# Recognition of an anti-sigma factor antagonist by a minibinder

The surface covered by the binder was largely helical, with leucines and a proline lying among serines, arginines and adjoining loops. It belonged to an anti-sigma factor antagonist from Pseudonocardiaceae. All structures and binding outcomes described here were computed, and none was measured.

Target sequence: MAEPMGQPSPILDINVTRTGDVLAVAVTGELDIDTVPEVRAAISSGLSDPTSALVLDLSEIGFFSSAGLSLLLETRGRVGTLAIVATQRAVLRPIQLTSIAPLLNVFGSVDGALASIPSVQGAGQPK

Starting minibinder, 91 residues: SPYQLIFALALALVEEGLLPEGGKFDPEEELDRKFFKQLKKELKPFEGEVKDLEEKGLITKENIGKIYQFALKQNLPLSPQEIVEAFYKEQ

Predicted complex (target, then binder):
Amino acid sequence: MAEPMGQPSPILDINVTRTGDVLAVAVTGELDIDTVPEVRAAISSGLSDPTSALVLDLSEIGFFSSAGLSLLLETRGRVGTLAIVATQRAVLRPIQLTSIAPLLNVFGSVDGALASIPSVQGAGQPK
Amino acid sequence: SPYQLIFALALALVEEGLLPEGGKFDPEEELDRKFFKQLKKELKPFEGEVKDLEEKGLITKENIGKIYQFALKQNLPLSPQEIVEAFYKEQ
């Protein structure tokens, strides 16, 4: 049996990848008090390995509450560099309304976020 | 969570129209209404503590923005009471 019987899946999808000491976590769905604990657990599990930077991709989040904002501030204190990818008003608006943008490194794309990390930015430039 | 004071203060600032940056709360925007409805729900366990600090004159309309900015700069998980006490120690 590959799955537990009878448990509904939350409307949340989490994809965790790692390249060296850079952890990448992509989240789809809604981030609020009911769903943040699963994301926190995924981040904590990934951080059990040495991590210099976390890319948190929220580009597919359709709703983002103050529990999500608290997760960002909490996570910022747990890694050397936190890069956040956010493109939708659902995430950007709460960050604006609470004036926490200066505390965060927010990017419009995963590529932009990765370029901001020194170990990734300096690798393999030809010429 | 120690970051909940930050968002309790943010709610009070938005309701007063006092946030210095970013967009103001727009009651015609569904996203804004949904966000603040959920925020009030998530902060309800702390509203008594915040109200007590307001009744003691420790949080006022004149200083709430400064306390909020001070809270954002803290690197430690502090309670609402601890944030306010630390704020006044630096005054």

Each variant was made by mutating the running best, initially this starting design, and was compared with it.

## The nonpolar center and its rim

The first variant combined F7Y and F35Y. Binder Phe7 lay against target Ser66, Leu69, Ser70, Leu73 and Thr98, and binder Phe35 against target Ser65, Leu69, Pro94 and Thr98. Following these mutations, the complex showed severely impaired predicted binding. Tyr7 hydrogen-bonded to target Ser70 but left Leu73, and both rings lost Thr98. One or both hydroxyls were probably costly to accommodate on this largely nonpolar patch.

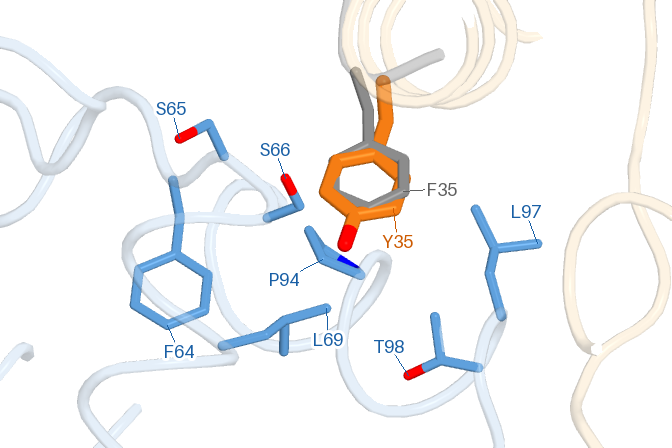
F35Y near target Leu69, Pro94 and Thr98, with the old side chain gray, the new one orange and target residues blue. Each close-up shows one of several predicted models, with close polar atoms joined by dashes; only those that persist from model to model count as bonds in the text.

G23Y and D32Q altered binder Gly23, which grazed target Arg93, Gln96 and Leu97, and binder Asp32, which formed a salt bridge with Arg93. The prediction was that, if these mutations were made, binding would be badly compromised. Tyr23 settled against target Leu97, but Arg93 lost both the salt bridge and its hydrogen bond with the backbone of binder Lys24. Removal of either the charge or the flexible glycine could have been responsible.

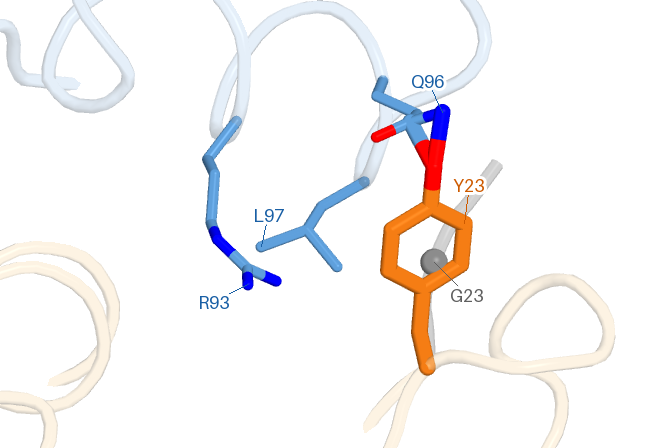
G23Y beside target Arg93, Gln96 and Leu97.

## The serine-rich helix end and its surroundings

E42L replaced binder Glu42, which hydrogen-bonded to the target backbone at Ile33, Ser66 and Ala67 and to the side chains of Ser65 and Ser66. In this variant, the modeled association was far weaker than in the running best. Leu42 only brushed target Ile33 and Ser66. The carboxylate had probably capped the exposed amides at the start of a target helix, which a hydrocarbon cannot do.

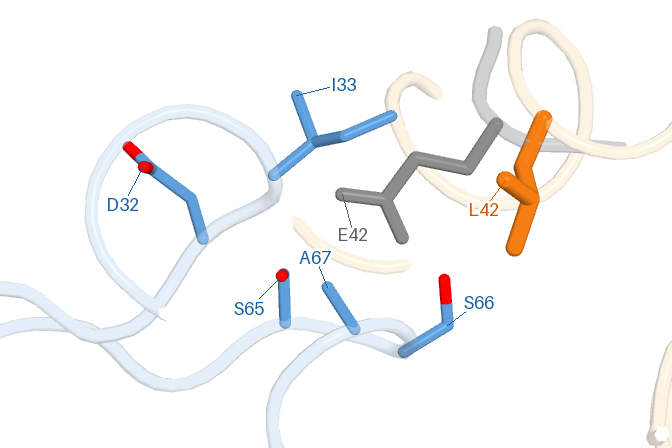
E42L with target Ile33, Ser65, Ser66 and Ala67.

E29D shortened binder Glu29, a salt-bridge partner of target Arg89, while L43N replaced a leucine with no persistent target contact. The double mutant looked like an improvement in the prediction and became the running best. Asp29 kept the bridge, Asn43 hydrogen-bonded to target Ser66, and binder Gln4 gained hydrogen bonds to target Ser66 and Ser70. This wider polar network plausibly helped, although neither mutation was tested alone.

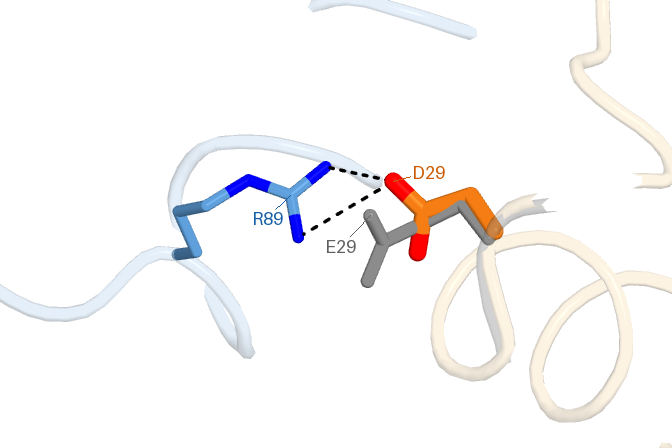
E29D beside target Arg89.

K34Y and L39I changed binder Lys34, which rested on target Phe63, and binder Leu39, which skimmed target Ser66. When modeled, the pair appeared to impair binding greatly. The new side chains made similar contacts, but binder Gln4 lost its hydrogen bonds to the target serines, suggesting an indirect disturbance of the fit.

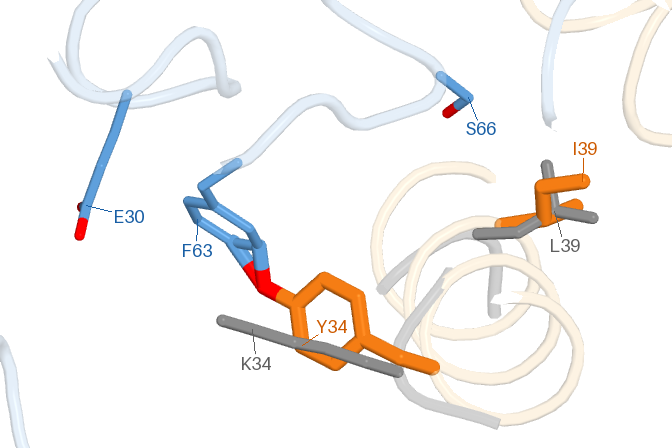
K34Y and L39I with target Glu30, Phe63 and Ser66.

D26Q changed a binder aspartate at the fringe of target Arg93, and E42I removed the glutamate bonded to the target's helix end. In a word, the predicted result was worse, and by a wide margin. Gln26 remained peripheral, while Ile42 made none of the glutamate's hydrogen bonds. New salt bridges elsewhere apparently could not offset the losses.

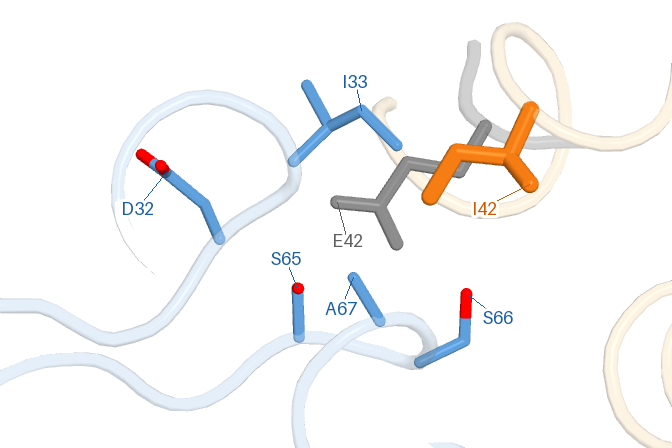
E42I with target Ile33, Ser65, Ser66 and Ala67.

## The patch around target Thr98 and the flanking loops

F7I and Y68D removed aromatic rings from the binder. Phe7 now reached target Ile100 as well as its earlier partners, and Tyr68 lay on target Thr98 and hydrogen-bonded to its backbone. Following the mutations, computed binding fell sharply. Ile7 retained only target Leu69, and Asp68 scarcely reached Thr98. The smaller side chains probably left too much of the patch uncovered.

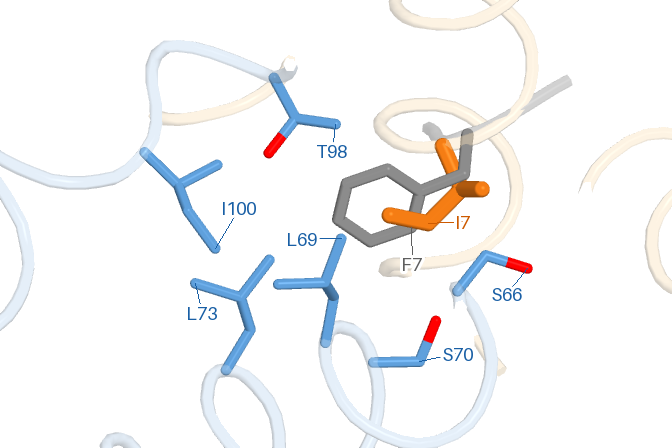
F7I among target Leu69, Leu73, Thr98 and Ile100.

K34R exchanged the binder lysine on target Phe63 for arginine. With this mutation, binding would be expected to stay about the same, so it was not kept. Arg34 preserved the contact and added a salt bridge to target Glu30, perhaps too exposed to water to contribute much.

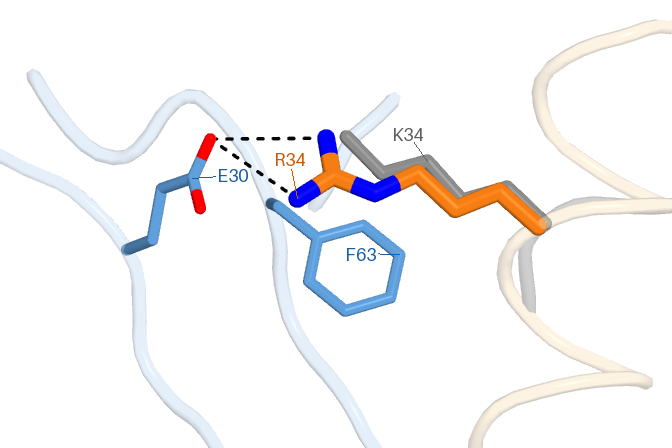
K34R with target Glu30 and Phe63.

E21K and Q69E both lay near target Ser99, which binder Glu21 engaged through its backbone and binder Gln69 touched lightly. In this variant, predicted binding was about as strong as in the running best, which was retained. Lys21 kept the backbone hydrogen bond, and Glu69 made no lasting contact. The charge reversal was probably tolerated because the main chain supplied the interaction.

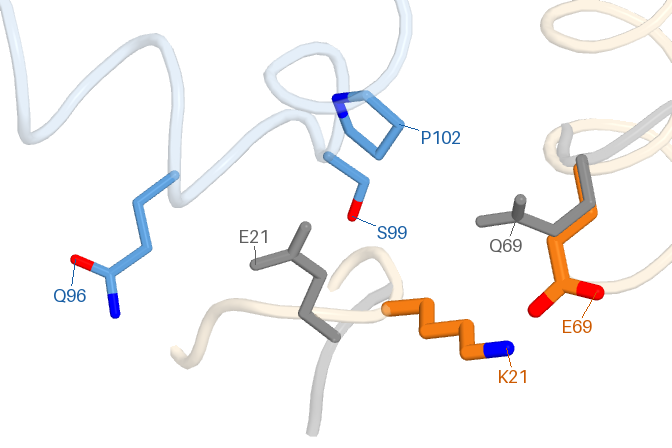
E21K and Q69E near target Gln96, Ser99 and Pro102.

E42T put a short hydroxyl-bearing residue in place of the binder glutamate that spanned target Ile33 and Ser65 to Ala67. The mutant looked like a step backward in the model. Thr42 hardly reached target Ser66, and binder Gln4 lost its hydrogen bonds. Polarity without the glutamate's length and charge seemed insufficient.

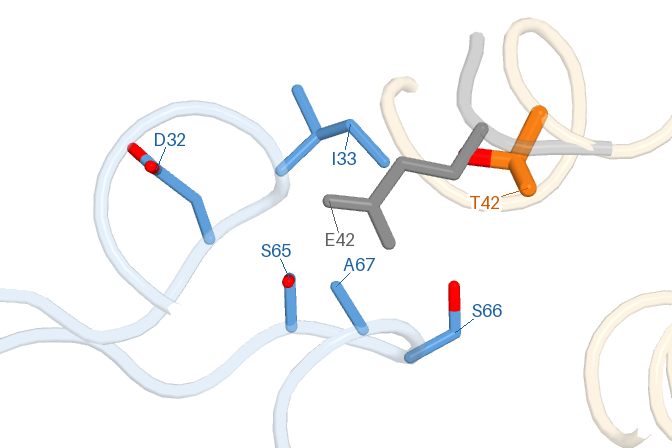
E42T with target Ile33, Ser65, Ser66 and Ala67.

K24Y and D26N altered the binder loop beside target Arg93, where Lys24 made a backbone hydrogen bond and Asp26 a glancing contact. As modeled, they appeared to leave binding essentially unaffected and were not carried forward. Tyr24 and Asn26 reproduced those contacts, suggesting that neither original side chain was essential.

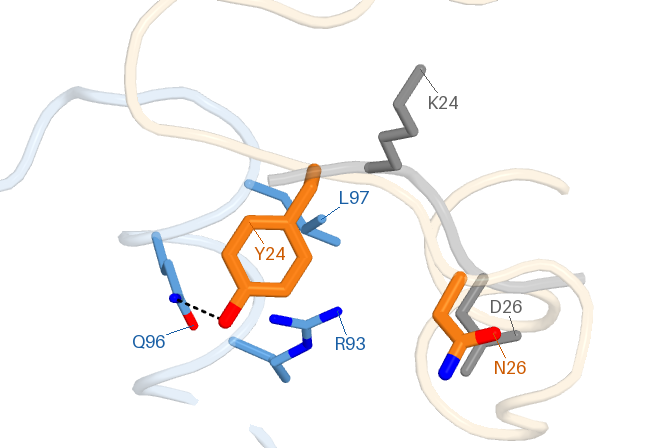
K24Y and D26N near target Arg93, Gln96 and Leu97.

A10Y enlarged binder Ala10, which had no stable target contact, and K24R replaced the lysine whose backbone bonded to target Arg93. The prediction could be summed up as better, and both mutations entered the running best. Tyr10 lay against target Leu97 and Thr98 and hydrogen-bonded to the Leu97 backbone. Arg24 kept the existing bond, and the backbone link to target Ser99 passed from binder Glu21 to Gly22. The added tyrosine contacts offered a plausible explanation, but the mutations were not separated.

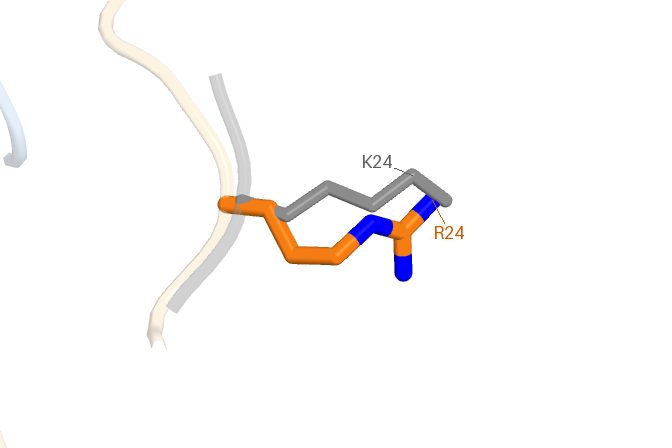
K24R, with no target residue close enough to be drawn.

## The binder's first and second helices

F35Q and E42T replaced the binder ring lying across target Leu69, Pro94 and Thr98, together with the glutamate at the target's helix end. Following these mutations, the complex showed much poorer predicted binding. Gln35 touched target Pro94 and hydrogen-bonded to the Phe64 backbone, while Thr42 bonded to target Ser66. These polar contacts were apparently a poor exchange for ring packing and helix capping.

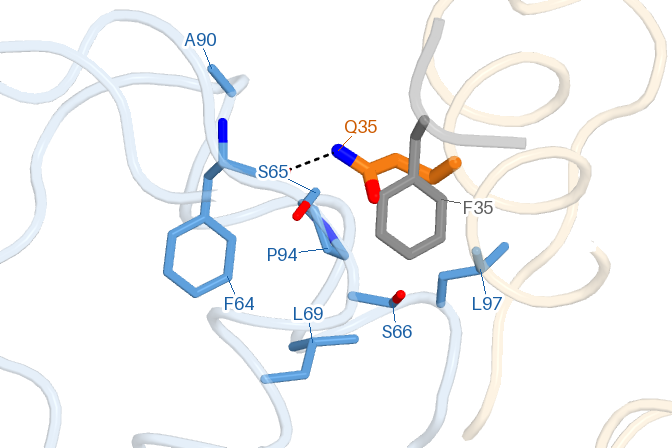
F35Q with target Phe64, Leu69 and Pro94.

Q4P removed the binder glutamine bonded to target Ser66 and Ser70, and E42D shortened the capping glutamate while preserving its charge. Were both made, binding would probably be compromised, according to the model. Pro4 merely grazed target Ser70, as Asp42 did Ser66. Aspartate seemed too short for the site, although proline's inability to donate hydrogen bonds may also have mattered.

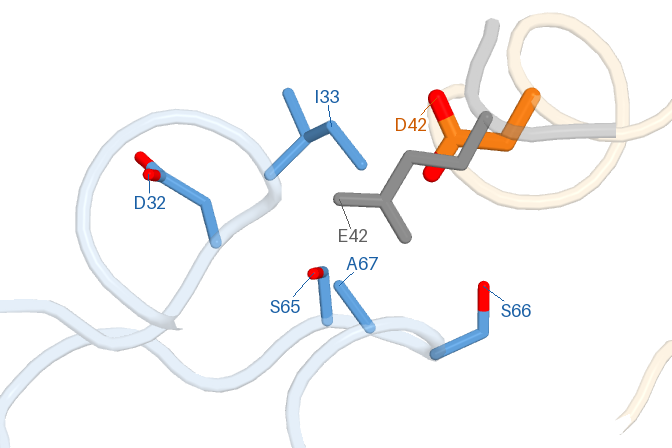
E42D with target Ile33, Ser65, Ser66 and Ala67.

L31T and N75E changed binder Leu31, which rested on target Arg89 and Ala90, and binder Asn75, which skirted target Leu73 and Arg76. In this variant, computed binding roughly matched that of the running best, which stayed in place. Thr31 contacted target Arg89 and Arg93, and Glu75 had no regular partner. This edge seemed not to require a large nonpolar residue.

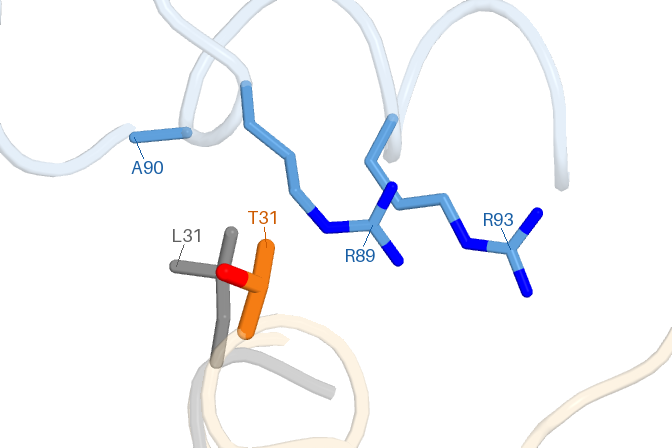
L31T beside target Arg89, Ala90 and Arg93.

L5A trimmed a leucine in the binder's first helix that had no sustained contact with the target. The mutant looked like an improvement in predicted binding and became the running best. Ala5 likewise stayed clear of the target, and binder Gln4 lost a backbone hydrogen bond to target Ser70. The contacts did not explain the gain.

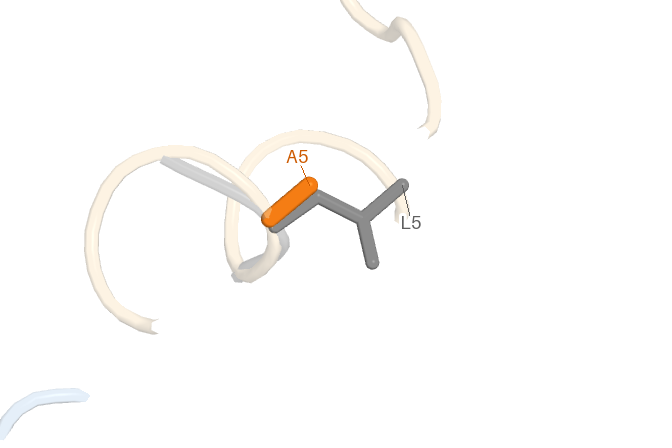
L5A, with no target residue near enough to be drawn.

Q4Y and F35V replaced the binder glutamine bonded to target Ser66 and Ser70 and the phenylalanine covering target Ser65, Leu69, Pro94 and Thr98. When modeled, the combination appeared to impair binding severely. Tyr4 spread over target Ile33, Ser66, Ala67 and Ser70 without the glutamine's side-chain hydrogen bonds, and Val35 reached only target Pro94 and Leu97. Extra bulk at the edge probably could not compensate for those bonds and the central ring.

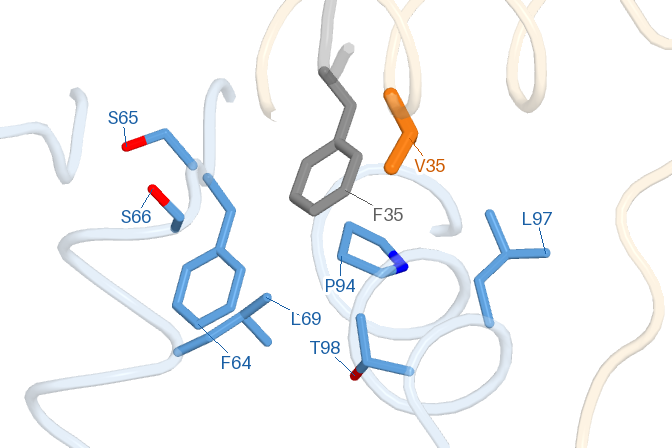
F35V among target Leu69, Pro94, Leu97 and Thr98.

## The interface as a whole

The best design carried L5A, A10Y, K24R, E29D and L43N, and its predicted binding was far better than that of the start, with a confidently modeled interface.

Final sequence: SPYQAIFALYLALVEEGLLPEGGRFDPEDELDRKFFKQLKKENKPFEGEVKDLEEKGLITKENIGKIYQFALKQNLPLSPQEIVEAFYKEQ

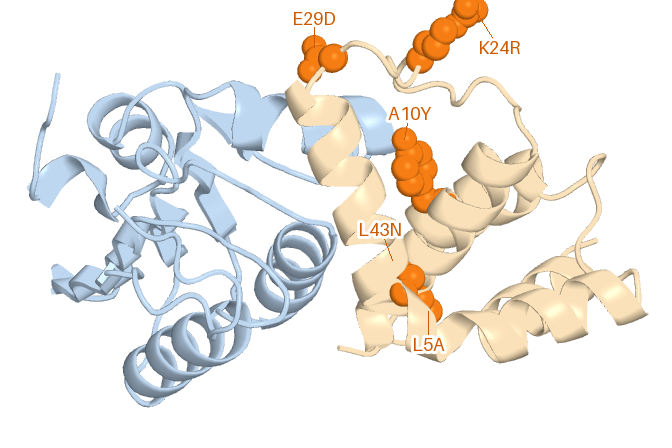
The final complex, with the target pale blue, the binder pale orange and side chains that differ from the start as orange spheres.

The predictions favored phenylalanines at binder positions 7 and 35, over target Leu69 and Thr98, and glutamate at 42, whose reach and charge suited the helix end at target Ser66. Leucine or threonine at 42 was harmful alone, whereas the evidence for the rings came from paired mutations. Around this center, the preferred binder placed Gln4 and Asn43 near the target serines, Tyr10 and Tyr68 at the backbone of target Leu97 and Thr98, and acidic residues at 29 and 32 opposite target Arg89 and Arg93. Alanine was preferred to leucine at 5, for no evident reason.

Binder positions 21 and 24, which bonded through their backbones, tolerated different side chains, and an extra salt bridge from position 34 brought no clear benefit. The predictions argued against shrinking or hydroxylating the central rings, shortening or neutralizing binder Glu42, and disturbing the contacts with target Arg93.